# Substitutions in a minibinder against a TauD/TfdA-like protein

The target is a TauD/TfdA-like domain-containing protein from unclassified Betaproteobacteria.

Target sequence: MLTPKQLVEQQGYAFLPSFFPDLDPTAAASVLGAPEHVEGLRLVHELLPTSMDVTTPNTYSGNFGLDAFPLHTDLAHWARPPRYLMLRCSRGDANTQTQIVDGRLVIEILGTTVLARCLARPRRPLKGALQLLPIWQASIEPNQQFIRWDSVYLKPANESAVAIFRRVDECLSCIQPVAKVLLNKGDTLLLDNWRVLHGRSQVQNSESPRKIHRLYLRCIT

Starting binder: MSDEEDVEVITEEEKEKILRDLVKEAREWGFPEEEIAQIVLRGKETIVRVFRENAAALLAEARS

The two are predicted to dock like this:
Amino acid sequence: MLTPKQLVEQQGYAFLPSFFPDLDPTAAASVLGAPEHVEGLRLVHELLPTSMDVTTPNTYSGNFGLDAFPLHTDLAHWARPPRYLMLRCSRGDANTQTQIVDGRLVIEILGTTVLARCLARPRRPLKGALQLLPIWQASIEPNQQFIRWDSVYLKPANESAVAIFRRVDECLSCIQPVAKVLLNKGDTLLLDNWRVLHGRSQVQNSESPRKIHRLYLRCIT
Amino acid sequence: MSDEEDVEVITEEEKEKILRDLVKEAREWGFPEEEIAQIVLRGKETIVRVFRENAAALLAEARS
Repeated sequence: MLTPKQLVEQQGYAFLPSFFPDLDPTAAASVLGAPEHVEGLRLVHELLPTSMDVTTPNTYSGNFGLDAFPLHTDLAHWARPPRYLMLRCSRGDANTQTQIVDGRLVIEILGTTVLARCLARPRRPLKGALQLLPIWQASIEPNQQFIRWDSVYLKPANESAVAIFRRVDECLSCIQPVAKVLLNKGDTLLLDNWRVLHGRSQVQNSESPRKIHRLYLRCIT
Repeated sequence: MSDEEDVEVITEEEKEKILRDLVKEAREWGFPEEEIAQIVLRGKETIVRVFRENAAALLAEARS
């Protein structure tokens, strides 16, 4: 049986049904690795299905409400996004999927030469930073391939990137995502945020009980 | 054949346009000129770093 770390190394994610269901989110993350406090964000972020009318602007719930979230990597508009993220179910919804695409499929389909030309900029500047952000890097660390993607927070930074952004959108629309339902308390999804893109299917009911916690991790064990 | 610091897939003209567009956007957001200079320096460094770090991949694709 593969460990969570081995699963993430093999396929980019690990789905862990009912993973220590009585642990709070930080304790569960600490079993899996080292939680990371990203500057300016809470350590534990509570994700609720909310309409666009009642949410904070510039969050995924604020931009999409109950609609499906597009495939993305978290904090793609940051210079160095967190490496891992954990999604952990407190209350599930059988009708709402977390969707996962291995970004290495995008790299395989479009090719490294194409993606290497693609620079992005944040759609809105971060404090003190309006920077160029590569979509793909062969080695963000030694022997560590990296992809970032977010159609909401990123825009093309060069002319060739305009066409490449369209090609990535088309590519993603043709790939069948892996779908996981975070249904039971403690159902946990651990993602390599430098490799896999994730999204959420439509929430069919504004009364959905879905409550998911998200934490970032610097490393996994 | 390109030099170590001359990235084949992006011309100096294209690089200059990227940086001009970056300056234009920074001015539109109201960044002071001192911060714009730093944004441009980091943009130049990013362009160099990206293509240096990707050099093996770009060289492997040289047959295309």

All structures and binding effects described here are computed, and none is measured.

## Variant 1: E14T and I18D

In the binder's first helix, Glu14 grazes target Arg117, Asn158 and Ser160, while Ile18 packs against target Leu132 and Asn158. With E14T and I18D, computed binding falls far below that of the starting design, the first incumbent.

No reliable bound structure emerges. Aspartate is costly to strip of water beside a leucine, making I18D the likelier cause, though it is not tested alone.

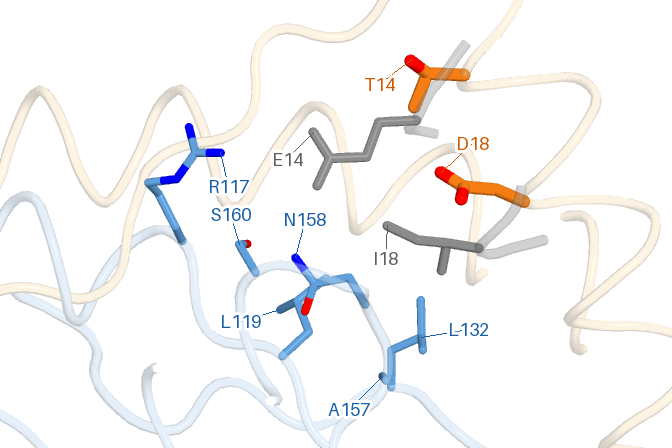
I18D and E14T, overlaid on the earlier pose near target Arg117, Leu132 and Asn158, with old side chains gray, new ones orange and target residues blue. Throughout, dashed lines are the polar contacts of just the one model drawn; the description keeps to bonds found in a majority of the models.

## Variant 2: K44E and A55G

Lys44 and Ala55, in the binder's second helix, make no lasting contact with the target. Substituting both is predicted to be beneficial, and this variant becomes the incumbent.

Neither Glu44 nor Gly55 engages the target, so their contacts leave the gain unexplained.

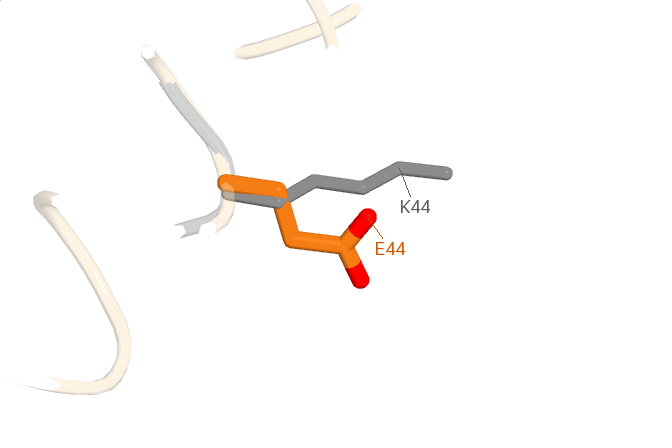
K44E, with no target residue near enough to draw.

## Variant 3: V9G, E14Q, A57H and L58F

Binder loop residue Val9 packs on target Ala116 and Arg117, with a backbone hydrogen bond to the latter. Glu14 brushes Arg117. Late in the second helix, Ala57 skims target Ala138, and Leu58 rests on target Thr112 and Thr113. The variant scores far below the incumbent.

Its placement is uncertain. Glycine may loosen the loop, or the new rings may crowd the helix end.

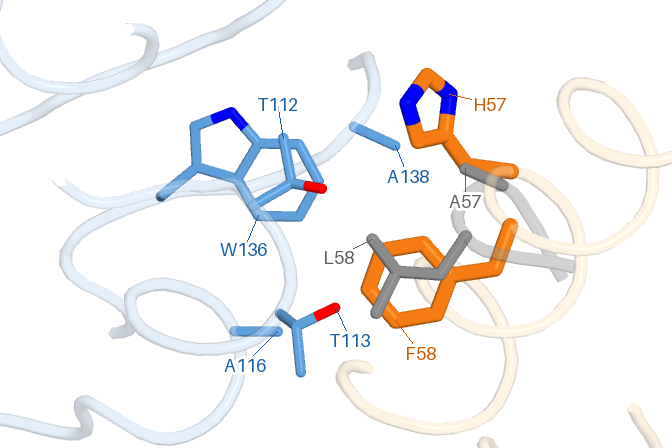
L58F and A57H near target Thr112, Thr113, Ala116 and Ala138.

## Variant 4: E14I, F31W and T46Y

Binder Glu14 lies at the edge of target Arg117. Phe31, between the helices, covers target Pro125, Gly128, Ala129 and Leu130, and Thr46 in the second helix meets target Leu132. Together the substitutions are predicted to be strongly deleterious.

The model finds no convincing pose. Tryptophan and tyrosine both add bulk where packing already exists, so crowding is plausible.

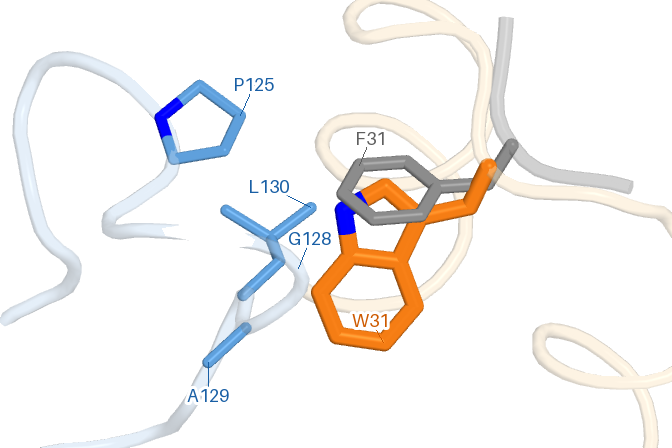
F31W, overlaid on the earlier pose beside target Pro125, Gly128, Ala129 and Leu130.

## Variant 5: D6L and K15R

Neither Asp6, in the binder's opening loop, nor Lys15, in its first helix, touches the target consistently. The pair is predicted to be neutral and is not kept.

The new side chains also stay clear. Binder Glu25 gains packing on target Arg121, while binder Asp21 loses a backbone hydrogen bond to it and Val9 stops packing on target Arg117. These shifts may offset one another or matter little.

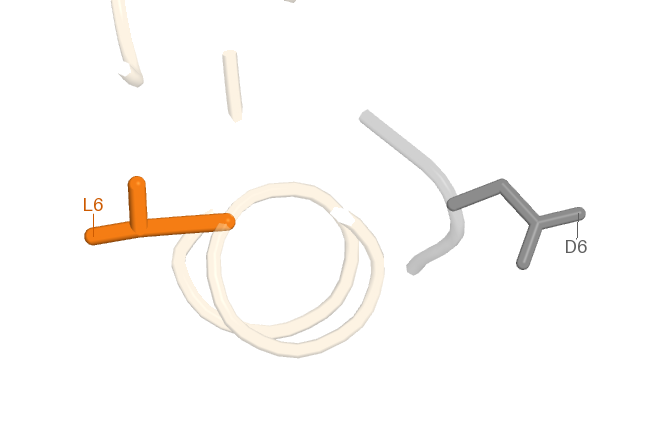
D6L, with the old binder overlaid on the new pose and no target residue within drawing range.

## Variant 6: Q38R, L41A and R42E

Gln38, Leu41 and Arg42 sit on the binder's second helix without steady target partners. Computed binding stays about level, and the incumbent remains.

The replacements find no partners either, which probably explains why even a charge reversal is tolerated. Binder Asp21 again loses its bond to target Arg121.

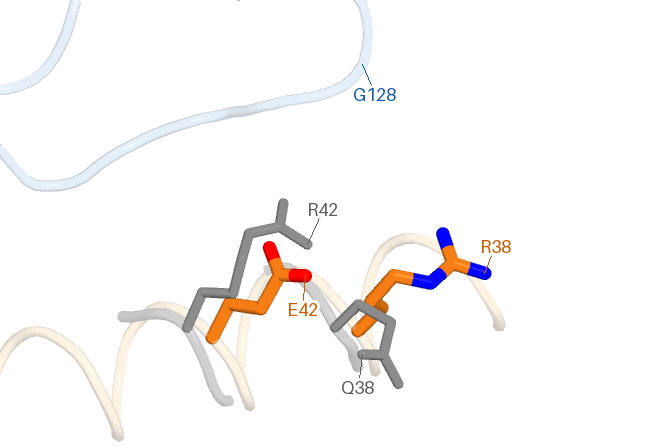
Q38R and R42E near target Gly128.

## Variant 7: I18Y, E25L, F31L and N54R

Binder Ile18 and Phe31 pack around target Leu132 and Pro125, respectively. Glu25, in the first helix, forms salt bridges with target Arg121 and Lys155 and touches Leu130. Asn54, in the second, packs on target Ala116 and Trp136 and hydrogen-bonds to the backbone of Trp136 and Ala138. This variant ranks far lower.

No dependable complex is predicted. Leucine cannot form salt bridges, and arginine is probably too long to copy asparagine's bonds, but no single substitution can be blamed.

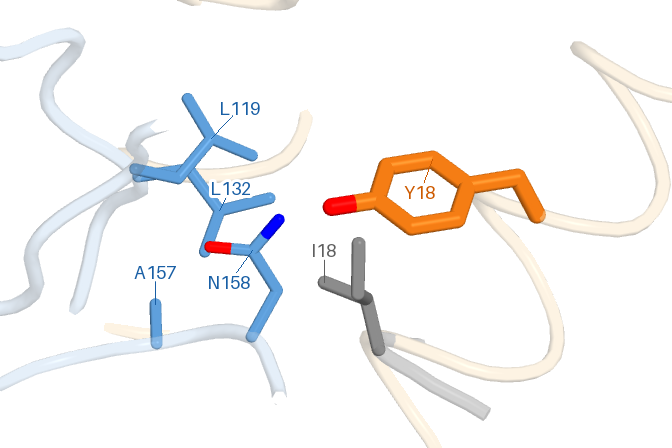
I18Y, overlaid on the earlier pose among target Leu119, Leu132, Ala157 and Asn158.

## Variant 8: I18D, F31H, G43D and I47V

Binder Ile18 and Ile47 pack on target Leu132 from different helices, Gly43 just reaches it, and Phe31 lies against the target loop around Pro125. The result is a much poorer predicted binder.

The pose is again unresolved. Placing aspartates beside Leu132 while trimming Ile47 probably spoils a hydrophobic patch, and histidine makes position 31 more polar.

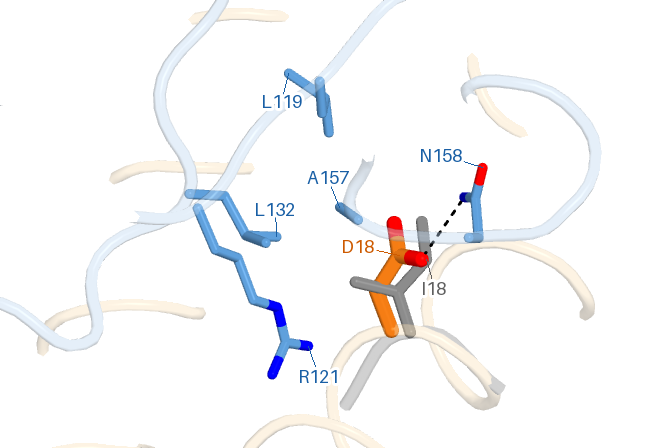
I18D near target Leu119, Arg121, Leu132 and Asn158.

## Variant 9: D6L and R42E

Binder Asp6 and Arg42, both without regular target contacts, are now substituted together. The variant ranks alongside the incumbent and is set aside.

Leu6 and Glu42 remain unengaged. The bond between binder Asp21 and target Arg121 disappears once more, suggesting that it contributes little.

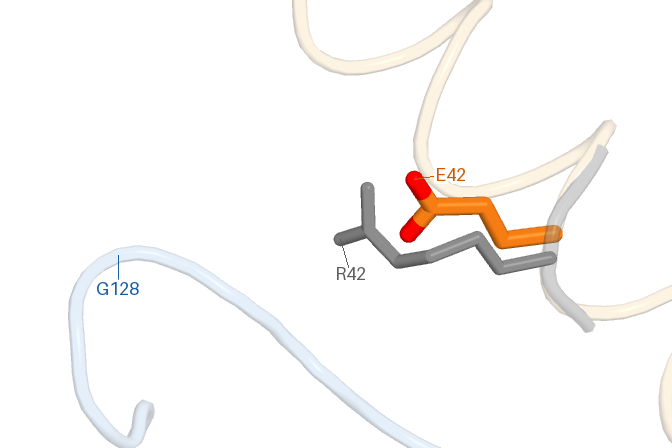
R42E near target Gly128.

## Variant 10: D6L, V23A and F51N

Binder Asp6 and first-helix Val23 have no stable target contacts, whereas Phe51, in the second helix, packs on target Arg117 and Leu119. Computed binding goes up, and all three substitutions are carried forward.

None of the new residues holds a contact, but binder Ile10 now packs on Arg117 and Thr46 on target Pro134. Removing the ring may let the opening loop settle closer. D6L has appeared in neutral variants, which points toward V23A or F51N without separating them.

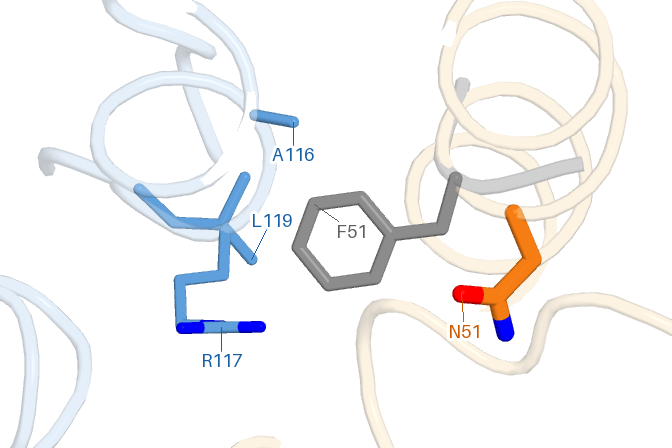
F51N beside target Ala116, Arg117 and Leu119.

## Variant 11: K17E, W29Y and N51Y

In the binder's first helix, Lys17 grazes target Glu159 and Trp29 packs on target Arg124 and Pro125. Asn51 has no steady partner. This combination scores far below the incumbent.

Glu17 makes no contact. Tyr29 retains the packing and hydrogen-bonds to the backbone of target Arg123. Tyr51 packs on target Arg117 and Leu119 and bonds to the Arg117 backbone. Binder Val9 also gains a backbone bond to Arg117, but it and Ile10 lose their packing there. As Phe51 may have done, the ring seems to compete with the loop, so added hydrogen bonds need not mean progress.

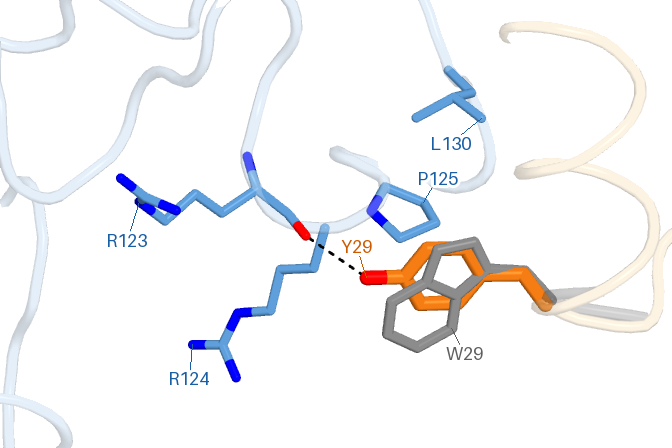
W29Y beside target Arg123, Arg124, Pro125 and Leu130.

## Variant 12: D21S and A26Q

On the binder's first helix, Asp21 lightly touches target Arg121, and Ala26 does the same to target Leu130. The substitutions are predicted to be deleterious.

Ser21 hydrogen-bonds to Arg121, while Gln26 has no steady contact. Packing is lost between binder Phe31 and target Ala129, Ile39 and Leu130, and Thr46 and Pro134. The longer glutamine may push these surfaces apart.

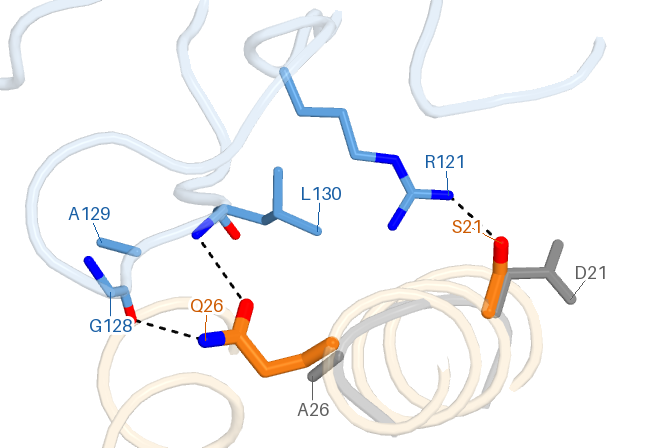
A26Q and D21S near target Arg121, Gly128, Ala129 and Leu130.

## Variant 13: E14F and K17Y

In the incumbent, binder Glu14 hydrogen-bonds to target Asn158, and Lys17 skims target Glu159. With aromatic residues at both positions, computed binding drops sharply.

Phe14 packs on target Arg117, and Tyr17 finds no partner. Binder Val9 and Ile10 lose their packing, perhaps displaced by Phe14. New contacts from binder Glu53 to target Gln137, and from Ala57 to target Thr112 and Thr113, evidently do not compensate.

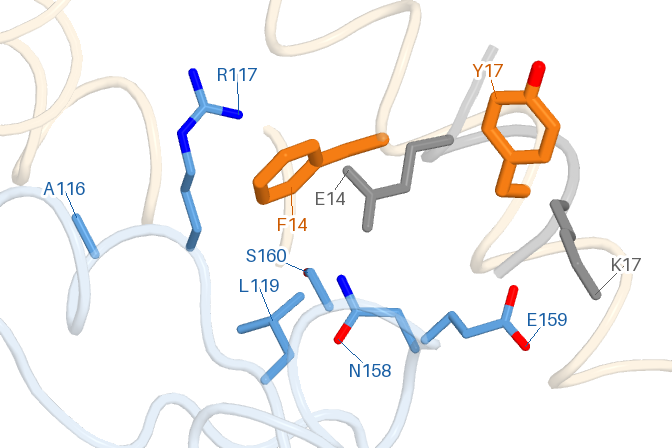
E14F and K17Y near target Arg117, Asn158 and Glu159.

## Variant 14: R42F, E53D and E61M

Along the binder's second helix, Arg42 brushes target Ala129, Glu53 brushes target Ala138 and Ser139, and Glu61 hydrogen-bonds to target Thr112. The variant ranks lower than the incumbent.

Phe42 is unengaged, and Asp53 and Met61 make only glancing contacts. Binder Asn54 and Leu58 lose, respectively, a hydrogen bond and packing with target Ala116. Methionine cannot replace glutamate's bond, so the helix end may loosen, outweighing contacts gained by binder Val9 and Lys17.

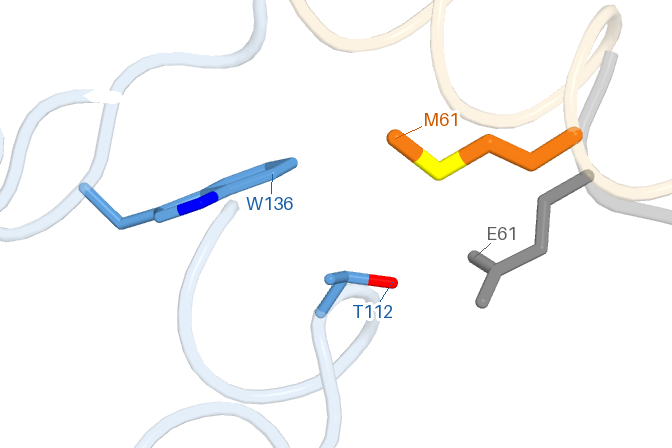
E61M beside target Thr112 and Trp136.

## Variant 15: I10A, L22T and E61D

Binder loop residue Ile10 packs on target Arg117 and Leu119, first-helix Leu22 packs on target Leu132, and Glu61 bonds to target Thr112. Shortening all three gives a far poorer predicted binder.

Ala10 and Asp61 lose contact, and Thr22 trades its packing for a hydrogen bond to target Arg121. Binder Phe31, Thr46 and Asn54 also shed contacts. The shorter side chains probably cannot span the gaps.

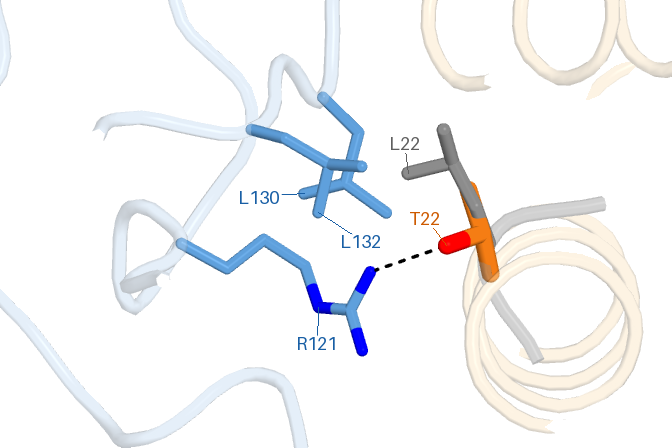
L22T among target Arg121, Leu130 and Leu132.

## Variant 16: L22H, K24E, E35Q and L41A

Binder Leu22 rests on target Leu132, and Glu35, in the second helix, grazes target Gly128. Lys24 and Leu41 lack steady contacts. This variant scores above the incumbent and replaces it.

His22 hydrogen-bonds to target Arg121 and the Leu130 backbone, and packs against both residues, Gln131 and Leu132. Binder Ile18 adds packing on target Leu119. The other substitutions add no contacts, so L22H is the likely contributor, although it is not isolated. Threonine also bonds to Arg121, but histidine's ring offers polar atoms without sacrificing packing.

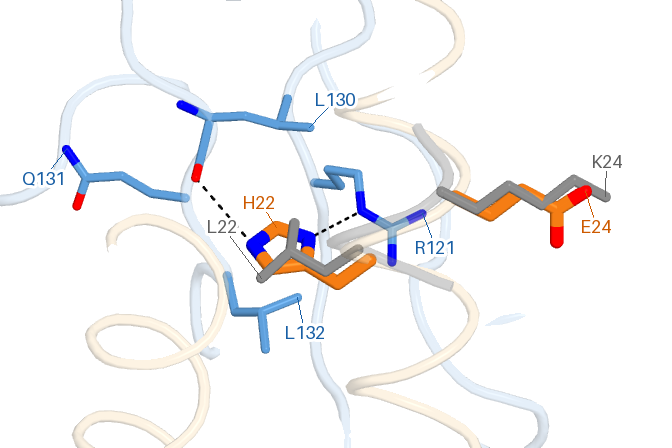
L22H and K24E near target Arg121, Leu130, Gln131 and Leu132.

## Variant 17: I18V and A26G

Binder Ile18 packs on target Leu119, Leu132 and Asn158, while Ala26 just reaches target Leu130. Trimming both is predicted to be neutral, so the incumbent stands.

Val18 keeps only Leu132, Gly26 still grazes Leu130, and binder Glu14 gains a hydrogen bond to Asn158. Nonpolar contact with Leu132 may be what matters most at position 18.

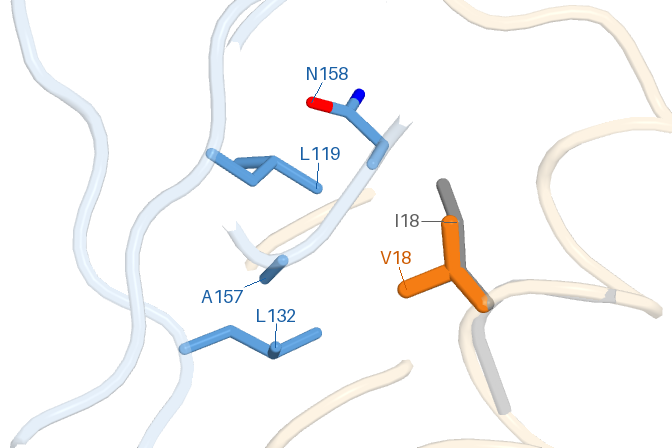
I18V near target Leu119, Leu132, Ala157 and Asn158.

## The final design

Variant 16 is the best overall, ranking far above the start with a confidently predicted interface. It carries D6L, L22H, V23A, K24E, E35Q, L41A, K44E, F51N and A55G.

Final binder: MSDEELVEVITEEEKEKILRDHAEEAREWGFPEEQIAQIVARGEETIVRVNRENGAALLAEARS

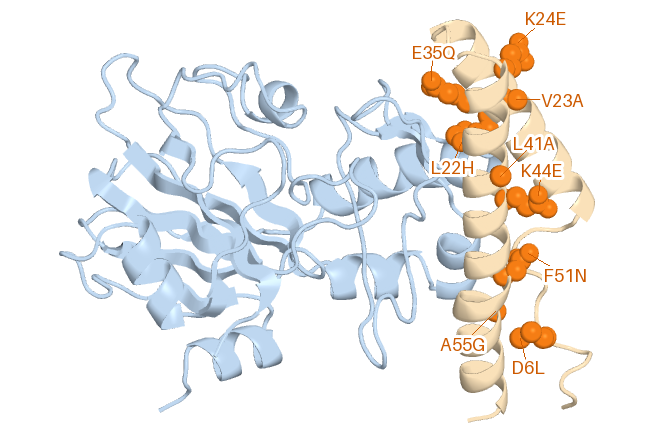
The final complex, with the target pale blue, the binder pale orange and side chains that differ from the start as orange spheres.

## What the target favors

The predictions favor nonpolar packing around target Leu119, Leu130, Leu132 and Pro134, supplied by binder Ile18, Ile39, Thr46, Ile47 and Val50. Valine appears acceptable at position 18. Binder Trp29 and Phe31 cover the target loop around Pro125, while Val9 and Ile10 lie against target Arg117.

Polar residues are favored where they reach a partner. Binder His22 combines packing with bonds to target Arg121 and the Leu130 backbone. Glu25 pairs with target Arg121 and Lys155, and Glu14 with Arg117. Asn54 bonds to the target backbone at Ala116, Trp136 and Ala138, and Glu61 reaches target Thr112 beside the packing of Leu58.

The predictions argue against aspartate near target Leu132, rings at binder positions 14 and 51, extra bulk at 26, 31 and 46, and shorter side chains at 10 and 61. Because every variant combines substitutions, each preference is an inference. Most consistently, variants that gain hydrogen bonds while giving up packing in several places rank lower.